Side-chain replacements in a minibinder against S23 ribosomal protein

The binder covered a mostly helical surface of bacterial S23 ribosomal protein, where exposed phenylalanine and leucine side chains lay among polar and positively charged ones. The starting minibinder had 76 residues and met this surface mainly with its second and third helices and the loop between them.

Target sequence: MSKVERFEDLIAWQKARILTKDIYQVTQQGAFARDFGLSGQIQRAAVSIMSNIAEGFERSYLGEFHQFLSIAKSSCAELRSQLYIALDVGYLDKVKFNQLLNQAE

Starting binder sequence: MRRPTAEERVAELRARGARLRAEEPDFTPEEERLLDAIDERLEEHRAEAEAGEPPAFIVLEALGEIIEALRARRRQ

Co-folded model of the target and the binder:
């Protein structure tokens, strides 16, 4: 039985929502929270994944979904790059980094 | 069980779309265009994975969910 009538029903969107929540949680702690540049960039990348999945779904009946899903894909790559930065500068330990990287893949 | 590669996920999703086309002979032109656009997005992921680009499994999941939503509508 299919229940996908709204973008909130998409498992992909639900996964993106969890990822975004986890990104906000880690970027609000310690030295990461005080790096306004990186924390802001990584937060925006996570939000972009989530919002573009929703907009791609809303536009699927108009044939425009591919534009928004392409943006979501690019935002995944941005987030993955930023996670490596956060690991290298010591804002994330390897356990949290691997958890978030797996979610962003 | 190990996570499938991007190439394996793309192949599975293409097969899913192909089965949907075979099961439903009366797709509208708009539904055909939607499936074609999904196939184009799937080919982009496959080509990027072959080139060593990072996967976007969240987006592949979204594409699969759109295919399943279309199938569910046709089966009513």
């Amino acid at each position: 039985m299919s229940k996908v009538e709204r973008f909130e029903d998409l498992i992909a969107w639900q996964k993106a929502r969890i990822l975004t929540k986890d990104i906000y949680q880690v970027t609000q702690q310690g030295a990461f929270a005080r790096d306004f540049g990186l924390s802001g960039q990584i937060q925006r990348a996570a939000v972009s994944i989530m919002s573009n999945i929703a907009e791609g779904f809303e536009r699927s009946y108009l044939g425009e979904f591919h534009q928004f899903l392409s943006i979501a894909k690019s935002s995944c790559a941005e987030l993955r790059s930023q996670l490596y930065i956060a690991l290298d500068v010591g804002y994330l330990d390897k356990v949290k980094f691997n958890q978030l990287l797996n979610q962003a893949e | 069980m190990r996570r499938p590669t991007a190439e394996e996920r793309v192949a599975e999703l293409r097969a899913r779309g192909a089965r949907l086309r075979a099961e439903e002979p009366d797709f509208t032109p708009e539904e055909e265009r939607l499936l074609d656009a999904i196939d184009e997005r799937l080919e982009e992921h496959r080509a990027e994975a072959e080139a060593g680009e990072p996967p976007a499994f969240i987006v592949l999941e979204a594409l699969g969910e759109i295919i399943e939503a279309l199938r569910a509508r046709r089966r009513q």

All structures and binding effects here were computed, and none was tested experimentally. Each design was made from the best one so far, called the parent, and replacements always refer to the binder.

1. One would expect P55D+E61Y+L63M to bind far more weakly than the parent. In helix 3, binder E61 had formed a salt bridge with target K15 and rested against target I11 and A12, while binder L63 lay on target F65 and L69. Binder P55, in the loop, had only grazed the target. The variant could not be placed reliably, so the loss of the charge pair was just one plausible cause.

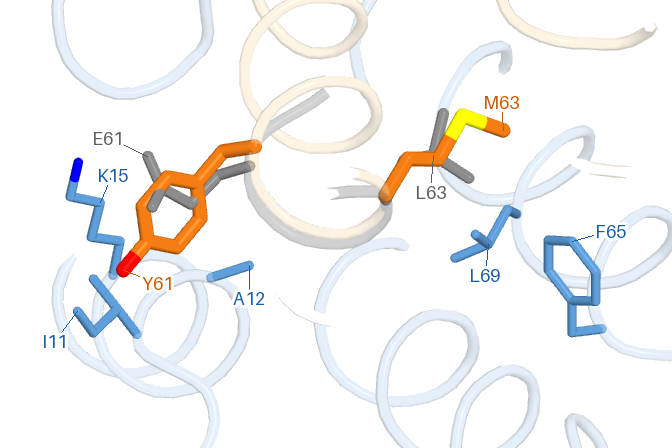
E61Y and L63M laid onto the parent's pose near target I11, A12, K15, F65 and L69, with old side chains gray, new ones orange and target residues blue. In every panel, a dashed line is a polar contact in that particular model; some don't hold up in repeat predictions, and the text doesn't count them.

2. L34N was expected to leave the complex about as stable as before. This helix 2 position gave up its contact with target F65 and hydrogen-bonded to the backbone of target S60 and G63, apparently an even trade of nonpolar for polar contact. The parent was kept.

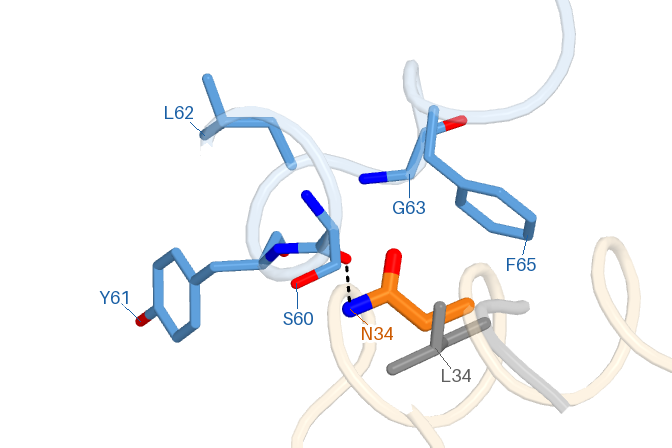
L34N beside target S60, Y61, L62, G63 and F65.

3. For E48D, the computed verdict was inconsequential. The shorter acid in helix 2 still formed the salt bridge with target K73, suggesting that either length could reach. New contacts elsewhere, including binder A37 against target H66, brought no clear benefit.

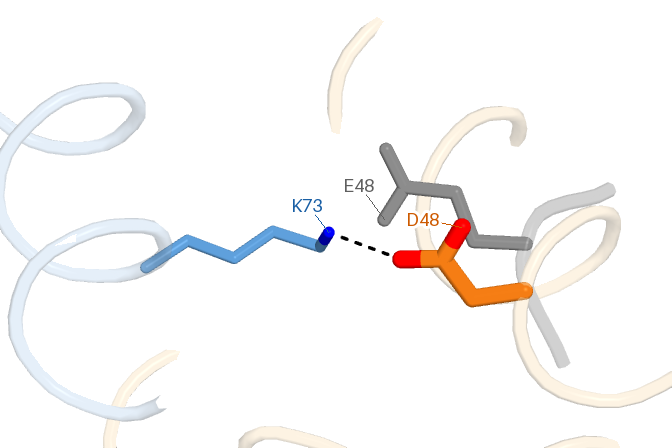
E48D beside target K73.

4. Against the parent, L70A lost heavily on predicted affinity. Neither side chain at this helix 3 position kept a steady contact with the target, although binder R3 lost its salt bridge with target E105. The leucine may have supported the binder's own fold, which the much smaller alanine would do poorly.

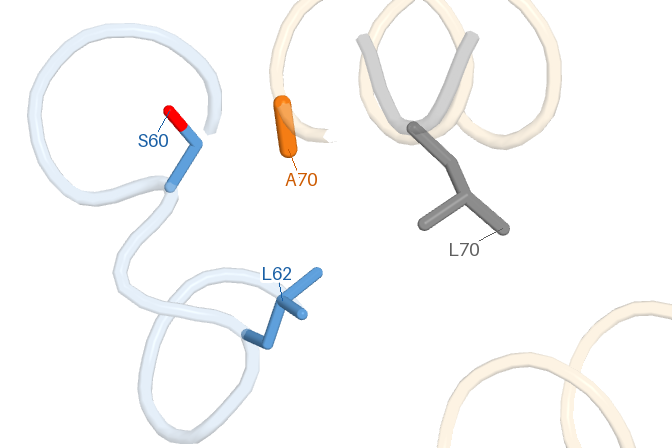
L70A near target S60 and L62, with the parent laid onto the new pose.

5. One would expect L34N+R41V+E48D to bind more tightly than the parent. Binder N34 hydrogen-bonded to the backbone of target S60 while touching target G63 and F65. Binder V41 kept the arginine's contact with target H66 and added target L69, a natural partner for a nonpolar side chain, and binder D48 held the bridge to target K73. Binder E30 and R33 also engaged the target loop at L62 and G63. R41V was the new ingredient, but it was never tried alone and may have needed the other two. This design became the parent.

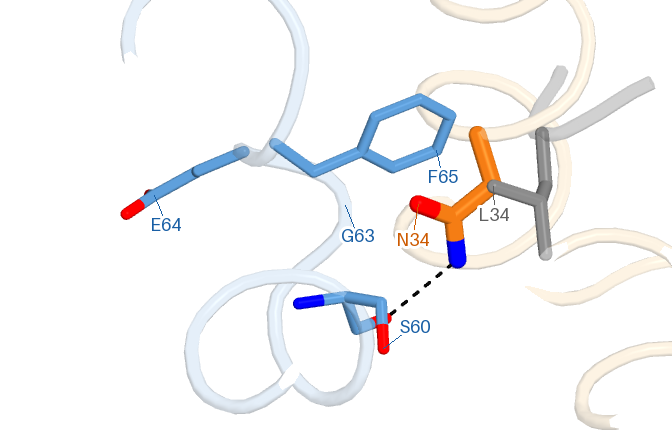
L34N beside target S60, G63, E64 and F65.

6. V10I was expected to strengthen the complex. The position lay in helix 1, with no lasting target contact before or after, so the interface did not explain the gain. The extra methylene may have improved packing within the binder. The replacement was carried forward.

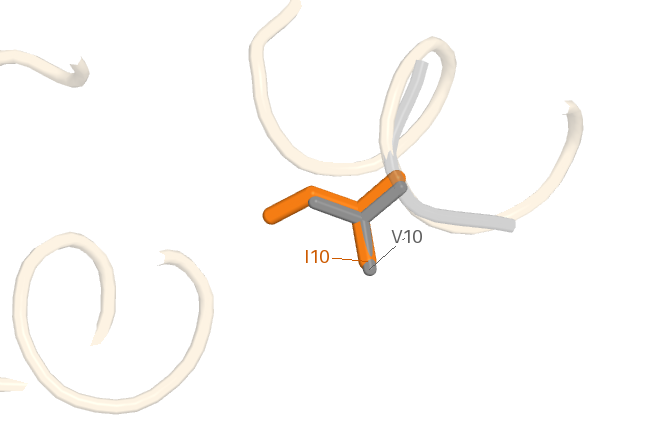
V10I, with no target residue close enough to be drawn.

7. For P54W, the modelled verdict was strongly detrimental. The loop proline had rested against target R80, whereas tryptophan met target E105. Hydrogen bonds from binder E40 to target H66 and from binder R73 to the backbone of target S60 also disappeared. Exchanging a rigid proline for a bulky ring may have shifted how the helices sat.

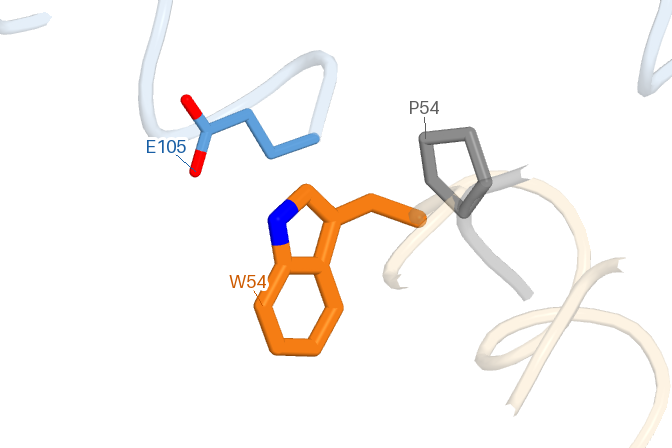
P54W near target E105, with the parent laid onto the new pose.

8. R73I lost to the parent on predicted affinity. Near the end of helix 3, the arginine had hydrogen-bonded to both the backbone and side chain of target S60 and leaned on target Y61. Isoleucine kept the tyrosine contact, but its side chain cannot form hydrogen bonds, which probably accounted for the decline.

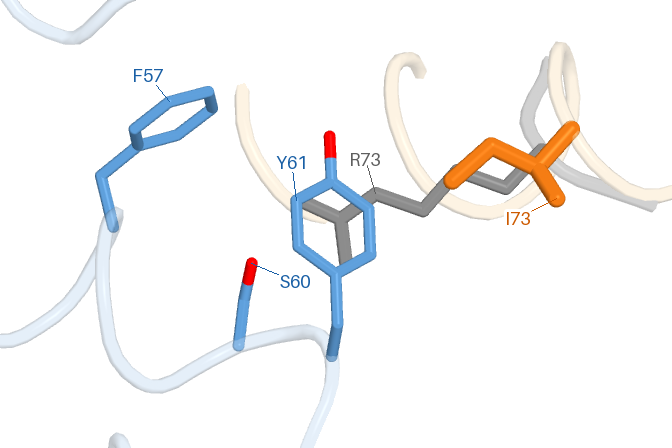
R73I beside target F57, S60 and Y61.

9. One would expect I38M+E44K+D48A, all in helix 2, to bind much more weakly. Binder E44 had hydrogen-bonded to target H66 and S70, and lysine found no stable partner. Binder A48 gave up the salt bridge with target K73, although binder E53 picked one up, and position 38 only brushed target F65 either way. Removing two acids and adding a base near a target lysine was plausibly unfavorable, but the individual costs could not be separated.

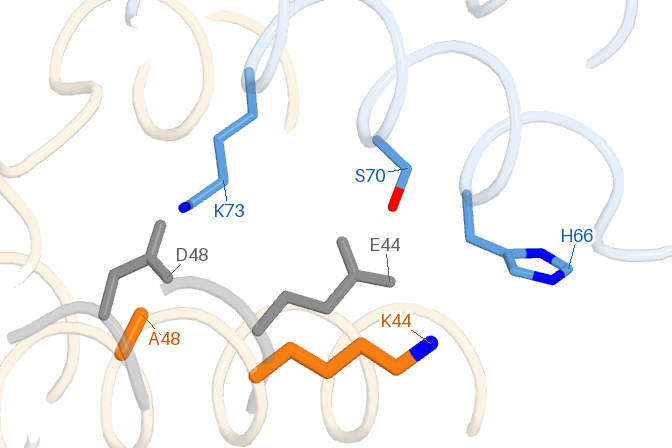
E44K and D48A beside target H66, S70 and K73.

10. E30W+A56Y was expected to weaken the complex greatly. Binder position 30, in helix 2, moved from target L62 to Y61. In the loop, binder A56 had nestled against target K73 and C76, while tyrosine reached target C76, A77 and R80. The ring may have been too large for a close approach, though the tryptophan could also have been responsible.

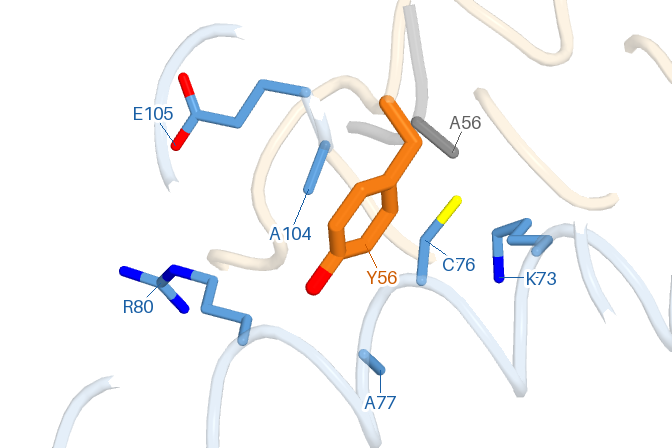
A56Y among target K73, C76, A77, R80, A104 and E105.

11. For N34F+E44S, the computed verdict was detrimental. Phenylalanine lay against target S60 and F65 without the asparagine's hydrogen bond to the backbone. Serine bonded to target K73 in place of the glutamate's links to target H66 and S70. Both replacements removed polar contacts, and either could have mattered.

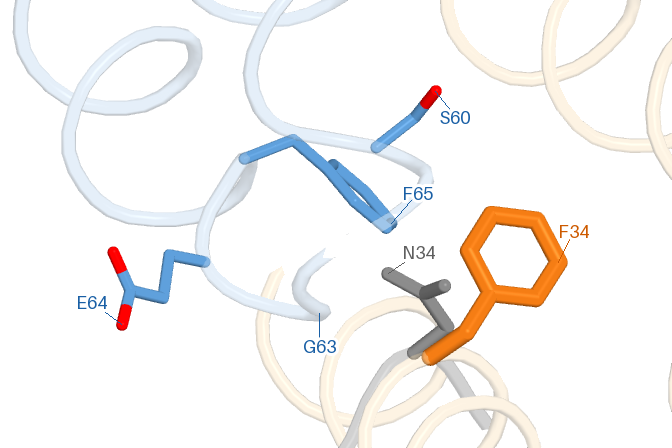
N34F beside target S60, G63, E64 and F65.

12. Against the parent, N34F+A56D lost by a wide margin on predicted affinity. Binder F34 again lacked the hydrogen bond to target S60. Binder D56 formed salt bridges with target K73 and R80, but the alanine's contact with target C76 vanished, as did that of binder P54 with target R80. Stripping water from a charge in a tight space can cost more than salt bridges repay, which may have happened here.

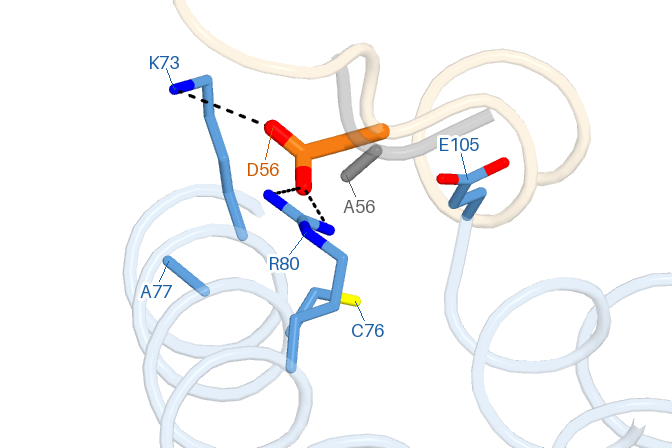
A56D among target K73, C76, A77, R80 and E105.

13. One would expect R73V to bind more weakly than the parent. Valine held neither the hydrogen bonds to target S60 nor the contact with target Y61. Together with the isoleucine result, this suggested that the position benefited from arginine's reach and hydrogen-bond donors.

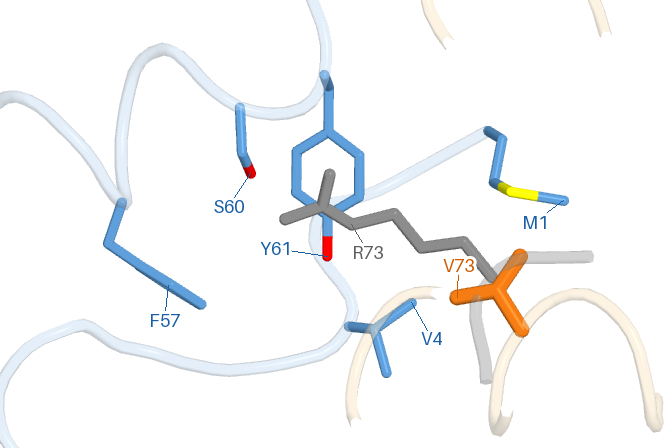
R73V with target M1, V4, F57, S60 and Y61.

14. N34M+V41Y+H45N was expected to weaken the complex. Methionine touched target S60 but lost the hydrogen bond and the contact with target F65. Tyrosine kept the valine's partners, added target S70 and bonded to the backbone of target L69, while binder position 45 stayed against target K73. Further back along helix 2, binder E30, R33 and A37 each lost a contact, so local gains may have come at the expense of the helix's overall fit.

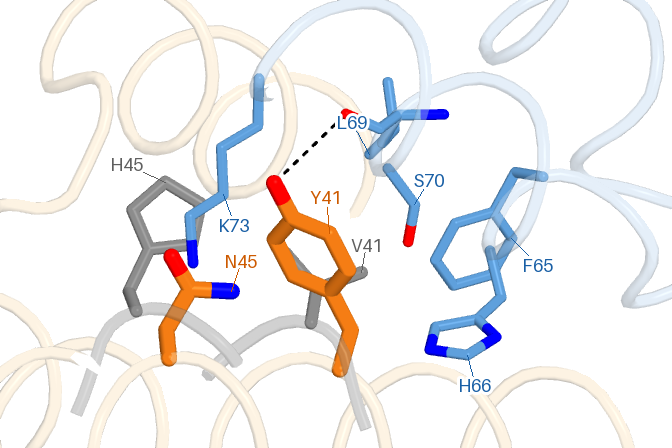
V41Y and H45N beside target F65, H66, L69, S70 and K73.

15. For E30S+D48L, the modelled verdict was inconsequential, and the parent stayed. Serine preserved the contact with target L62, and leucine lay along target K73 without the aspartate's salt bridge. That charge pair therefore seemed dispensable here, perhaps because leucine could use the nonpolar stem of the lysine.

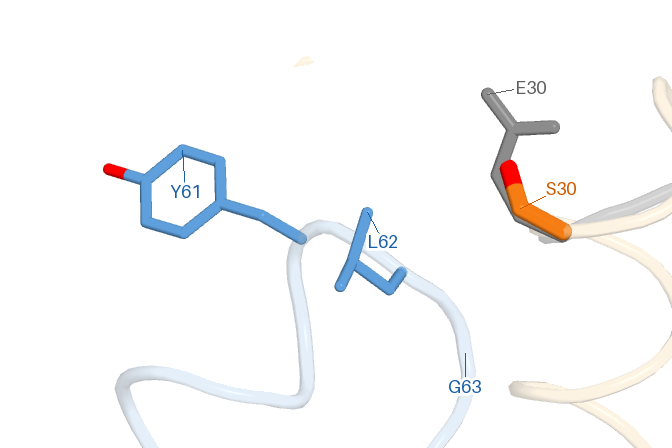
E30S beside target Y61, L62 and G63.

16. N34L+V41L+A49V roughly tied with the parent on predicted affinity and was not carried forward. Binder L34 traded its hydrogen bond for packing against target S60, Y61 and F65, and binder L41 added target F65 and S70 to the valine's contacts. Binder position 49, also in helix 2, stayed off the interface. The wider packing may have been offset by binder E30 and R33 letting go of target L62 and G63.

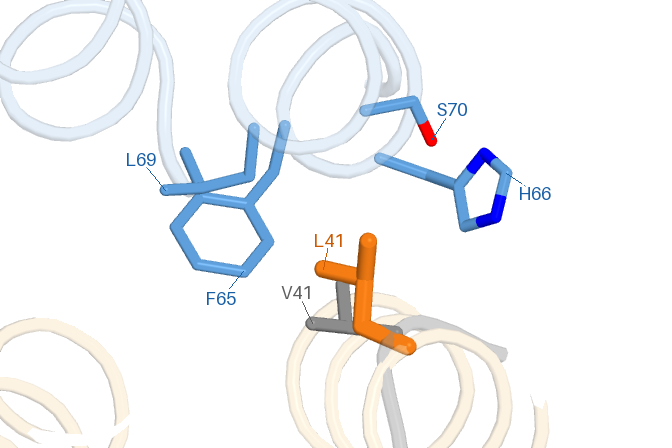
V41L beside target F65, H66, L69 and S70.

17. One would expect E40L+F57K+R73E to bind less tightly. Binder L40 still touched target H66 but lost the hydrogen bond to it. Binder K57 stayed against target E105 and added a bond between their backbones. Binder E73 kept only target Y61, and its loss of target S60 echoed the earlier replacements of this arginine, though it was not isolated here.

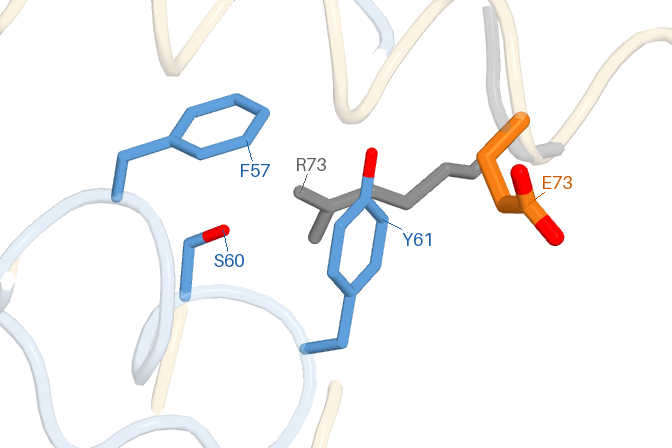
R73E beside target F57, S60 and Y61.

18. N34F+E44R+E61D was expected to weaken the complex severely. Binder F34 met target L62 and F65 with no hydrogen bond, and binder R44 abandoned target H66 and S70. Binder D61 only skimmed target A12 and K15, losing the salt bridge. Aspartate was apparently too short there, although its share of the decline was unknown.

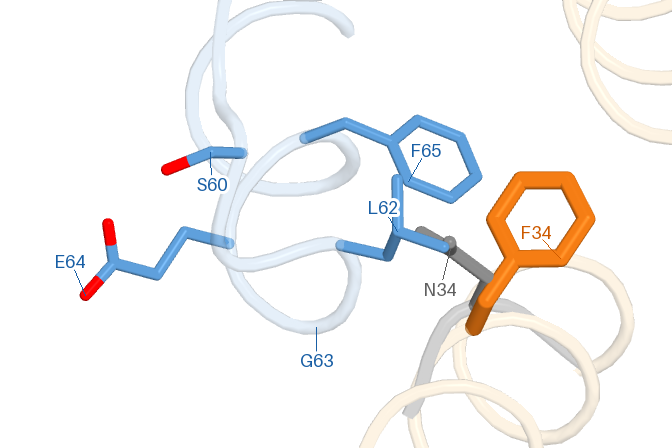
N34F beside target S60, L62, G63, E64 and F65.

19. For P25S+A49V, the computed verdict was beneficial, and both replacements were kept. Neither the loop position 25 nor the helix 2 position 49 of the binder made a persistent target contact before or after. Binder R73 even lost its bond to the backbone of target S60, while keeping the one to the side chain. The contacts did not explain the gain, which may have arisen within the binder.

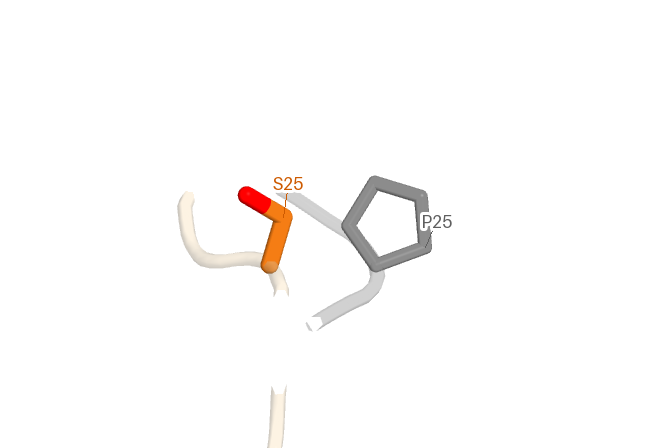
P25S, with no target residue near enough to be shown.

Design 19 was the best overall, carrying V10I+P25S+L34N+R41V+E48D+A49V. It was predicted to bind far better than the starting design, and its interface was modelled with confidence.

Final binder sequence: MRRPTAEERIAELRARGARLRAEESDFTPEEERNLDAIDEVLEEHRADVEAGEPPAFIVLEALGEIIEALRARRRQ

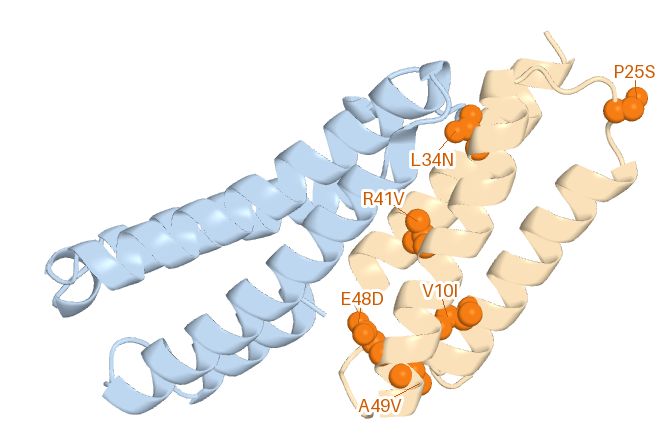
The final complex, with the target pale blue, the binder pale orange and side chains that differ from the start as orange spheres.

Overall, the predictions favored a nonpolar center, with binder A37, V41, V59, L63 and I66 covering target F65 and L69, and polar contacts around it. At binder position 41 they favored an aliphatic side chain, and at 34 an asparagine bonding to the backbone of target S60, although a design with leucine at both did about as well. The best-supported polar choice was binder R73, reaching target S60. Glutamates at binder 44, facing target H66 and S70, and at binder 61, facing target K15, also looked worth keeping, though they were only changed in combinations. Binder position 48 accepted either acid or leucine against target K73.

The predictions favored keeping the binder's loop compact at P54 and A56 and retaining its L70. They went against designs with bulky rings in that loop, an acid at 56, a base at 44 or phenylalanine at 34, all but P54W judged alongside other replacements. They also favored V10I and the pair P25S+A49V, so positions away from this target's surface deserved attention too.